# Designing a minibinder against molybdenum cofactor biosynthesis protein B

This site on molybdenum cofactor biosynthesis protein B sets a patch of leucine, methionine and phenylalanine among charged side chains and exposed backbone. A binder must cover the nonpolar surface without stripping water from polar groups and leaving them unpartnered. All structures and binding outcomes described here are computed predictions, not assay results.

Target sequence: MNDATAADAHLAAAPKRVAAAVLTISDTRTPATDASGDYLEARLTAAGHRVVARRLVRDEAEAIRGAFAALFAAGAQVVLSTGGTGIAGRDVTVPVVEALLKKPLPGFGELFRMLSYREVGGAAMLSRAVGGLADGGLIFALPGSRNAVQTAWEGLLRDQLGHLVYEVFRQGQPE

Starting binder, 65 residues: SLQPGFDLPEIKIILKFMLSVYGDRVKFTDSQYQELLDFIMKNREKLTVSDIFKVFYFYAEKFKQ

The predicted pose of the binder on its target:
Amino acid sequence: MNDATAADAHLAAAPKRVAAAVLTISDTRTPATDASGDYLEARLTAAGHRVVARRLVRDEAEAIRGAFAALFAAGAQVVLSTGGTGIAGRDVTVPVVEALLKKPLPGFGELFRMLSYREVGGAAMLSRAVGGLADGGLIFALPGSRNAVQTAWEGLLRDQLGHLVYEVFRQGQPE
Amino acid sequence: SLQPGFDLPEIKIILKFMLSVYGDRVKFTDSQYQELLDFIMKNREKLTVSDIFKVFYFYAEKFKQ
């Protein structure tokens, strides 16, 4: 039908390649030990996206805010972050990112937990993730473990990242 | 996870996310939302998250007319 053709045309209009950045938030990891950041960079590149910058910062609110600002200034349309999303006192990523968002994607965390539960069971209940549009671009903030970033990539981001960037940047704009 | 077979609460979580992605550009009436949900439920054993996103895009275009 023409409706199926129109939907295919809409999906095809989304950019297949986006400018992305990776941000690791950890007090303990170094570039040599950052398996989750390595995973995200490799998977973004394999999917045809351009990784314009990558940073590693400590679990400190000002460092995190500065890193997002620097990554967007480097040209990222989307920043994928990993780490600092737990409930411990040093886990400040979620409130920092929430304060940066002008348009949150409130279903992202629930969807991530749903997929994480299917992979790891009840441990997923403590997993926090947040996504949304900040002034500089789109943020998806993920837990620090390699398994968590793999769950988000394979279940949510791999096939849809270009379209998600396209649709979120279009919110409130004329057709 | 690429596995299909989501239940009704899980599908609603996926749809909530997609509605937030579209923002004000998509407004389904209750009847239109139910039509989308019924299609996904009928086909749920074949639909991954990515497939449900594609179905959402199809229905979003369908209801613009």
């Amino acid at each position: 039908m023409n409706d199926a053709t129109a939907a295919d045309a809409h999906l095809a209009a989304a950019p297949k390649r986006v400018a992305a950045a990776v941000l690791t938030i950890s007090d303990t990891r170094t570039p040599a030990t950052d398996a989750s950041g390595d995973y995200l960079e490799a998977r973004l590149t394999a999917a045809g996206h351009r990784v314009v910058a990558r940073r590693l910062v400590r679990d400190e609110a000002e460092a995190i805010r500065g890193a997002f600002a620097a990554l967007f200034a480097a040209g990222a349309q989307v920043v994928l972050s990993t780490g600092g999303t737990g409930i411990a006192g040093r886990d400040v990523t979620v409130p920092v990112v929430e304060a940066l968002l002008k348009k949150p994607l409130p279903g992202f965390g629930e969807l991530f937990r749903m997929l994480s539960y299917r992979e790891v069971g009840g441990a997923a209940m403590l997993s926090r993730a947040v996504g949304g549009l900040a002034d500089g671009g789109l943020i998806f903030a993920l837990p620090g473990s390699r398994n968590a970033v793999q769950t988000a990539w394979e279940g949510l981001l791999r096939d849809q990242l270009g379209h998600l960037v396209y649709e979120v940047f279009r919110q409130g704009q004329p057709e | 996870s690429l596995q299909p077979g989501f239940d009704l609460p899980e599908i609603k979580i996926i749809l909530k996310f997609m509605l937030s992605v579209y923002g004000d550009r998509v407004k389904f009436t209750d009847s239109q939302y139910q039509e989308l949900l019924d299609f996904i439920m009928k086909n749920r054993e074949k639909l991954t998250v990515s497939d449900i996103f594609k179905v959402f895009y199809f229905y979003a275009e369908k209801f613009k007319q």

The binder meets the site with its N-terminal loop, helix 1 and helix 3. Each design is made from, and compared with, the working design, meaning the best so far. Edits always refer to the binder.

## Helix 1 and the N-terminal loop

For K16F/S20Y, the predicted verdict is an impaired binder. In helix 1, K16 forms a salt bridge with target E110, whereas phenylalanine finds no steady partner. Y20 stays against target L105 and P106 but exchanges a backbone hydrogen bond with target Q171 for a bond to the backbone of target P104. The lost charge pair is a plausible cost, though either edit could be responsible. The starting binder remains the working design.

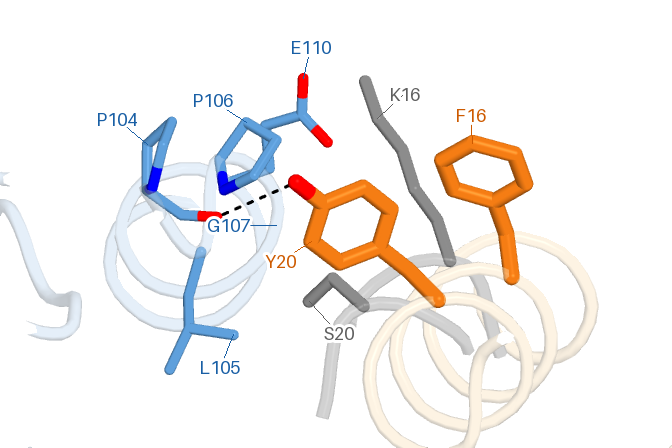
K16F/S20Y beside target P104, L105, P106, G107 and E110, with old side chains gray, new ones orange and target residues blue. Throughout, dashed lines are the polar contacts of just the one model drawn; the text goes by what most predictions agree on, which may be fewer bonds.

The affinity of P4V/F6M is estimated to be close to that of the working design. Loop position 4 bonds to target R118 through its backbone, which valine preserves. Methionine at position 6 covers target M114 and R118 as phenylalanine does, but misses L115. The loop seems to accommodate other nonpolar side chains, and neither edit is kept.

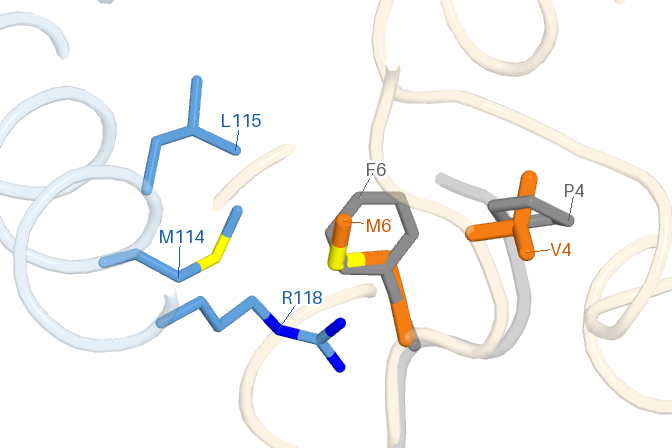
P4V/F6M beside target M114, L115 and R118.

F17W/F58M is predicted to reduce affinity and is discarded. F17, in helix 1, nestles among target L105, G107, F108, L111 and L164. Tryptophan reaches target F140 but loses G107, while in helix 3 methionine gives up the contacts of F58 with target D3, A4 and A7. The larger ring may fit the pocket poorly, or the loss in helix 3 may matter more.

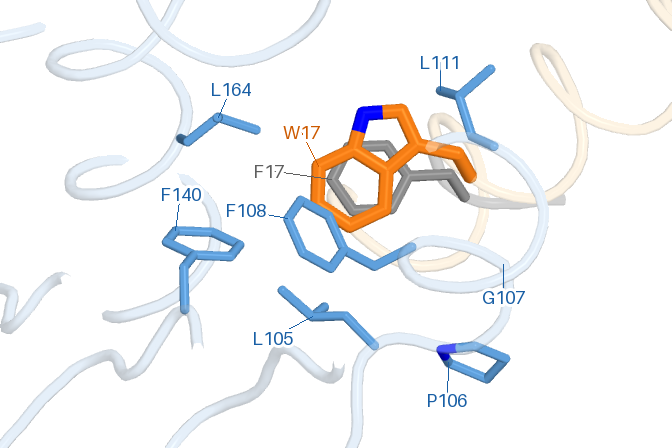
F17W among target L105, G107, F108, L111, F140 and L164.

Q3W/K54M is judged an equivalent binder in the models and is not retained. In the loop, Q3 only grazes target R118, while tryptophan lies against R118 and E119. M54, in helix 3, reaches target L11 where lysine has no lasting contact. These gains may be offset by losses elsewhere, including the bond from binder P4 to target R118 and the salt bridge from binder R25 to target E175.

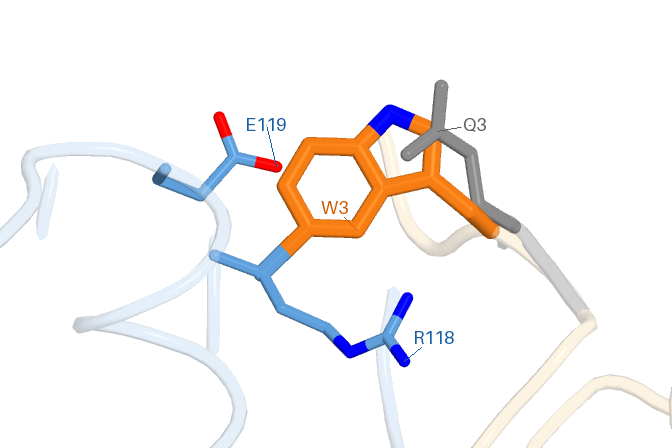
Q3W beside target R118 and E119.

## The end of helix 1 and the start of helix 3

The affinity of S20E is estimated to be higher than that of the working design. Glutamate preserves serine's contacts with target L105 and P106 and its backbone bond to Q171, and adds a hydrogen bond to the backbone of target G107. A carboxylate is a good acceptor for an exposed backbone NH, and the longer side chain probably supplies the reach that serine lacks. S20E enters the working design.

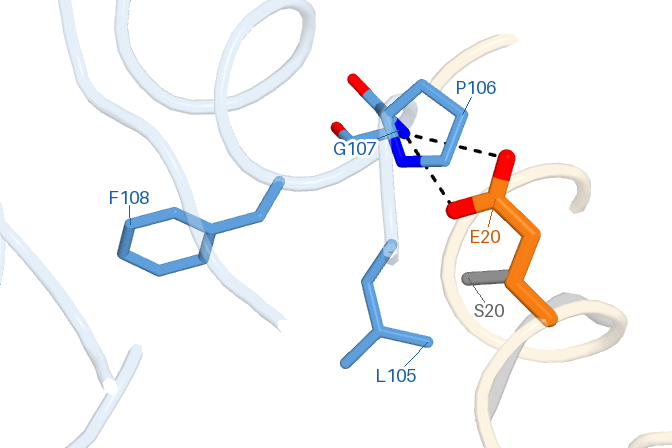
S20E beside target L105, P106, G107 and F108.

S50N is predicted to be neutral with respect to affinity and is set aside. Serine, in helix 3, hydrogen bonds to target Q160. Asparagine maintains that bond and also rests against target D159, so here one small polar residue appears able to stand in for another.

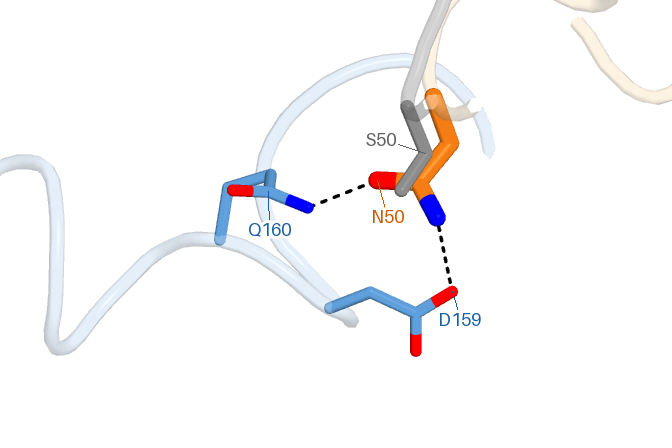
S50N beside target D159 and Q160.

For V21L, the computed verdict is an impaired binder. Valine, in helix 1, touches target L164, E167 and V168. Leucine retains L164, E167 and the backbone bond to target Q171, but loses V168. Since both residues are nonpolar, the difference is probably one of shape, with leucine branching farther from the backbone. Valine stays.

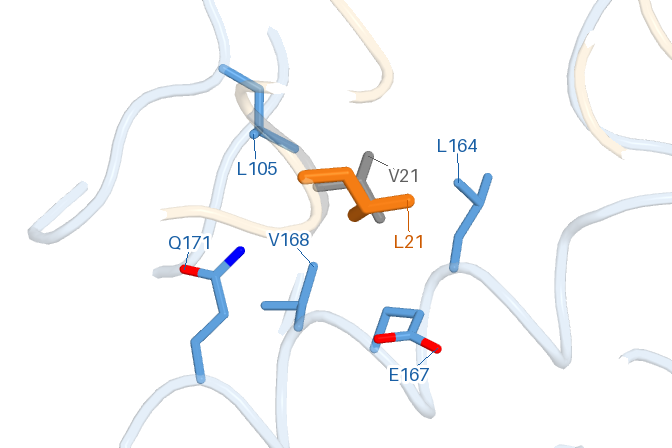
V21L among target L105, L164, E167, V168 and Q171.

## Helix 3 and the neighboring contacts

The affinity of I13A/Y57R is estimated to exceed that of the working design. In helix 1, alanine gives up the contacts of isoleucine with target E110 and M114 and only brushes L111, which binder I14 now meets. In helix 3, arginine loses tyrosine's contact with target H10, retains L11 and H163, and hydrogen bonds to Q160. Less bulk may let helix 1 settle differently, and a flexible donor may suit the polar surface opposite helix 3, but the contributions cannot be separated. Both edits are carried forward.

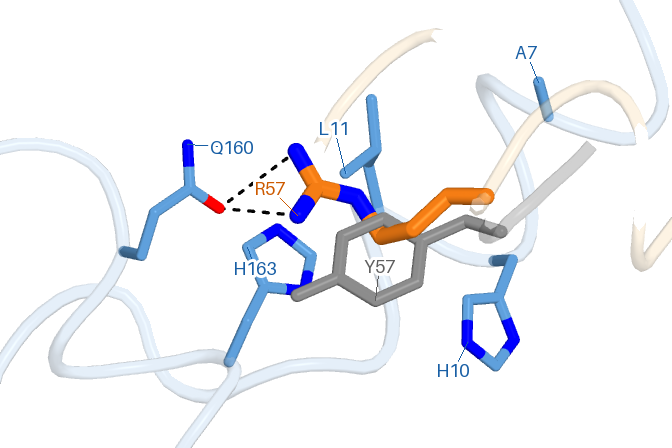
Y57R beside target A7, H10, L11, Q160 and H163.

P4Y/F53Y is predicted to enhance affinity, and both edits join the working design. Y4 makes the same backbone bond to target R118 as proline, and Y53, in helix 3, lies against target Q160 as phenylalanine does. Nearby, binder L2 gains a backbone bond to target R118. Replacing proline may let the loop rearrange, but the contacts of the edited residues do not explain the gain.

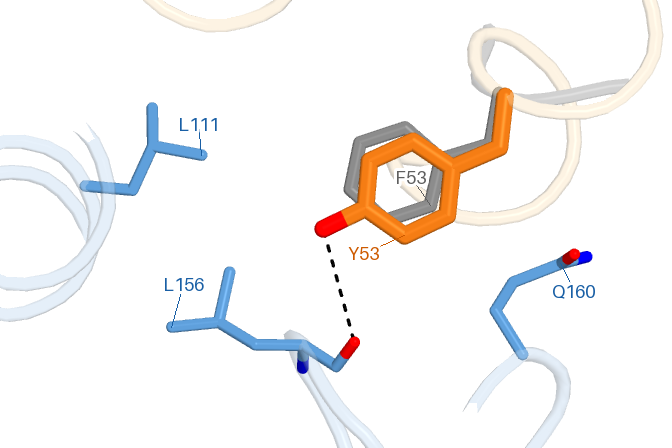
F53Y beside target L111, L156 and Q160.

V21I/S50N is modelled as an impaired binder and is dropped. Isoleucine adds target L105 and V168 to the contacts valine makes in this model, but binder F17 loses L105, which hints at crowding. S50 now hydrogen bonds to target D159 and Q160, and asparagine trades these bonds for one to the backbone of target E154. Either change could account for the decline.

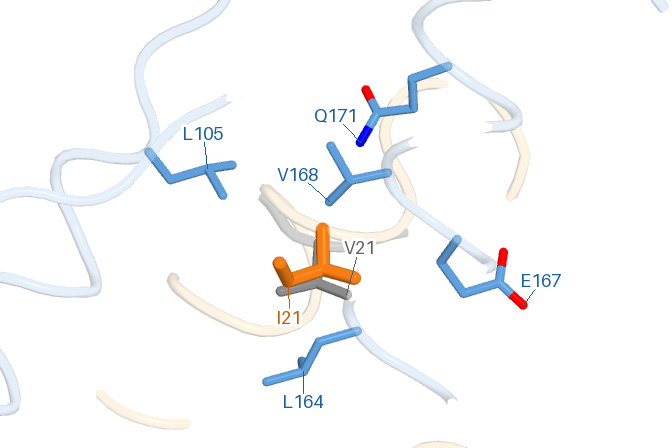
V21I among target L105, L164, E167, V168 and Q171.

Made alone in this background, S50N has an estimated affinity lower than that of the working design. Asparagine still touches target D159 but forms none of serine's hydrogen bonds to D159 and Q160. The same edit is predicted to be neutral in the earlier background, where the Q160 bond survives, so its effect seems to depend on whether that bonding is preserved. Serine is retained.

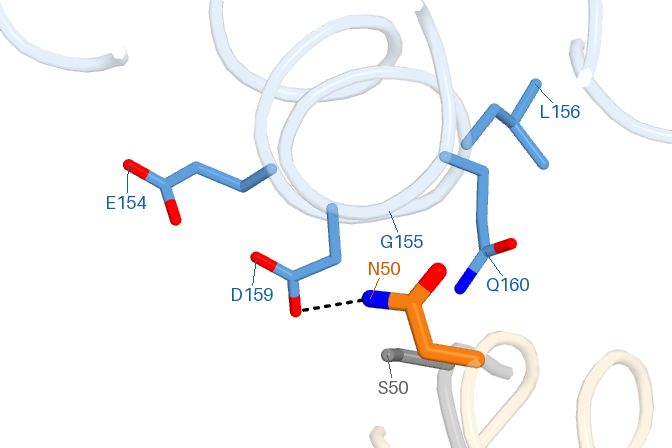
S50N beside target E154, G155, L156, D159 and Q160.

## The edges of the interface

L2Q/V49I is predicted to leave affinity about unchanged and is not adopted. L2 lies against target R118 and bonds to it through the backbone. Glutamine instead makes glancing contact with target E154, R158 and D159, while binder Q3 takes over at R118. In helix 3, isoleucine rests on target L115, which valine scarcely reaches.

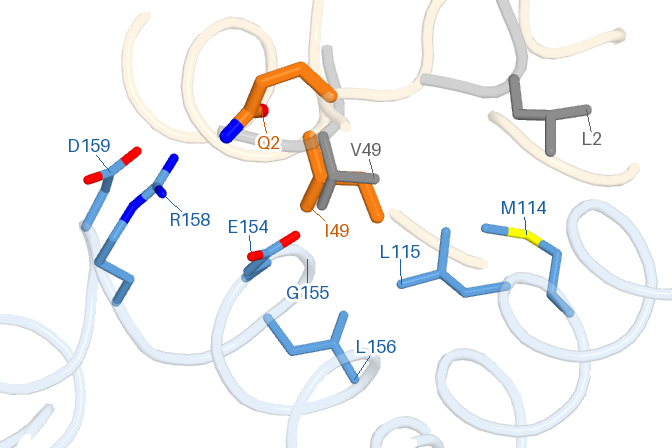
L2Q/V49I near target M114, L115, E154, G155, L156, R158 and D159.

For Y4H/E20K, the predicted verdict is an impaired binder. Histidine preserves the backbone bond to target R118. Lysine, however, loses the bonds of E20 to target G107 and Q171 and its close contact with L105 and P106, and the binder shifts on the target. A lysine side chain cannot accept a hydrogen bond from a backbone NH, making E20K the likelier cause, although it is not tested alone. Neither edit is kept.

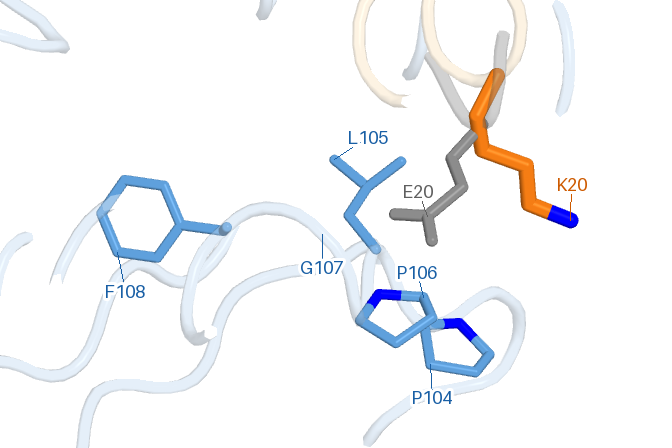
E20K beside target P104, L105, P106, G107 and F108.

The affinity of E45D/V49I is estimated to be similar to that of the working design, which stays as it is. Loop position 45 has no persistent target contact with either acid. Isoleucine turns valine's marginal contact with target L115 and L156 into closer packing, again without evident benefit.

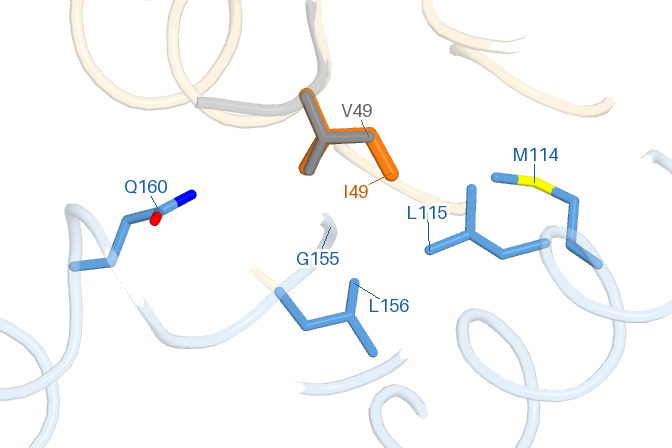
V49I beside target M114, L115, G155, L156 and Q160.

L2Q alone is predicted to be neutral and is not carried forward. Glutamine again leaves target R118 and only skims E154 and R158. Binder Q3 then hydrogen bonds to target R118 and the backbone of L115, suggesting that the loop can compensate by regrouping.

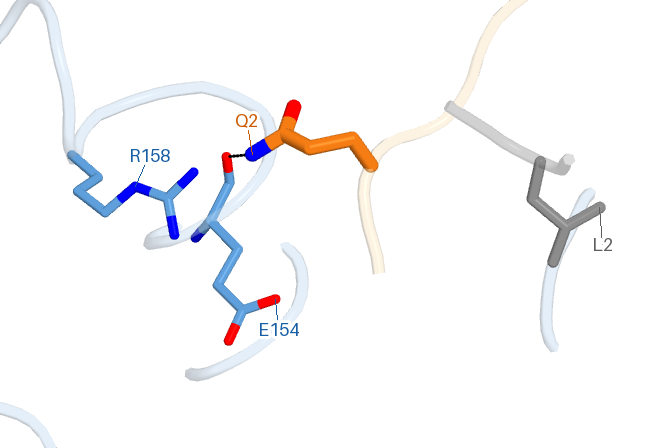
L2Q near target E154 and R158, with the old binder laid onto the new pose.

For K16P, the computed verdict is a severely impaired binder, and the edit is rejected. Proline abolishes the salt bridge to target E110 and makes no stable contact of its own. It also lacks the backbone NH needed within a helix. Distortion of helix 1 may explain why the predicted loss is larger than for K16F/S20Y, which removes the same salt bridge.

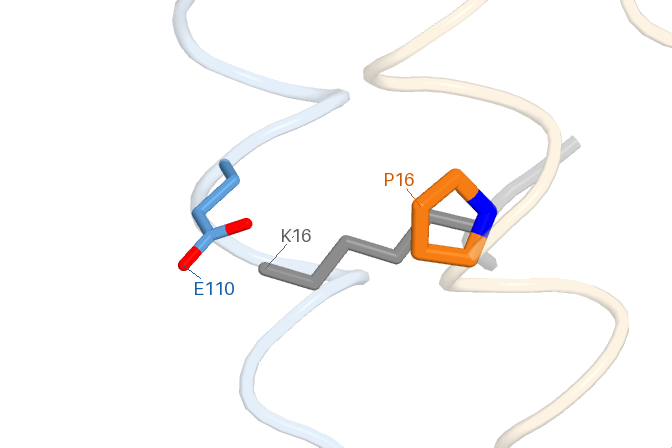
K16P beside target E110.

## The interface as a whole

The best design carries P4Y/I13A/S20E/F53Y/Y57R. It is predicted to bind far better than the starting binder, with a confidently modelled interface.

Its sequence: SLQYGFDLPEIKAILKFMLEVYGDRVKFTDSQYQELLDFIMKNREKLTVSDIYKVFRFYAEKFKQ

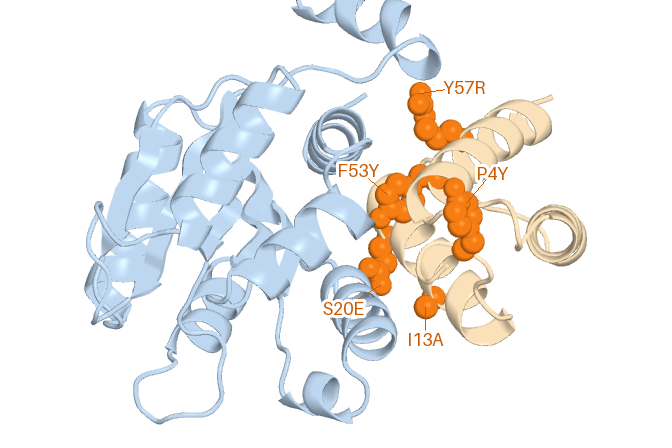
The whole final complex, with the target pale blue, the binder pale orange and side chains that differ from the start shown as orange spheres.

The predictions favor a nonpolar center, with binder F17 in the pocket around target F108, L111 and L164, a compact valine at position 21, and binder F6 and I14 covering target M114. Around it they favor matched polar partners: an acceptor at position 20 for the backbone of target G107, lysine at 16 for target E110, and serine at 50 for target D159 and Q160. Target R118 is held by binder E10 and the backbone of the N-terminal loop, which tolerates varied side chains. Alanine at 13 with arginine at 57, and tyrosines at 4 and 53, are supported only as pairs.

Extra bulk at positions 3, 49 and 54 adds contacts without predicted gain. The models argue against proline within helix 1 and leucine at 21 and, less directly, against tryptophan at 17, lysine at 20, and any replacement at 50 that gives up serine's hydrogen bonds.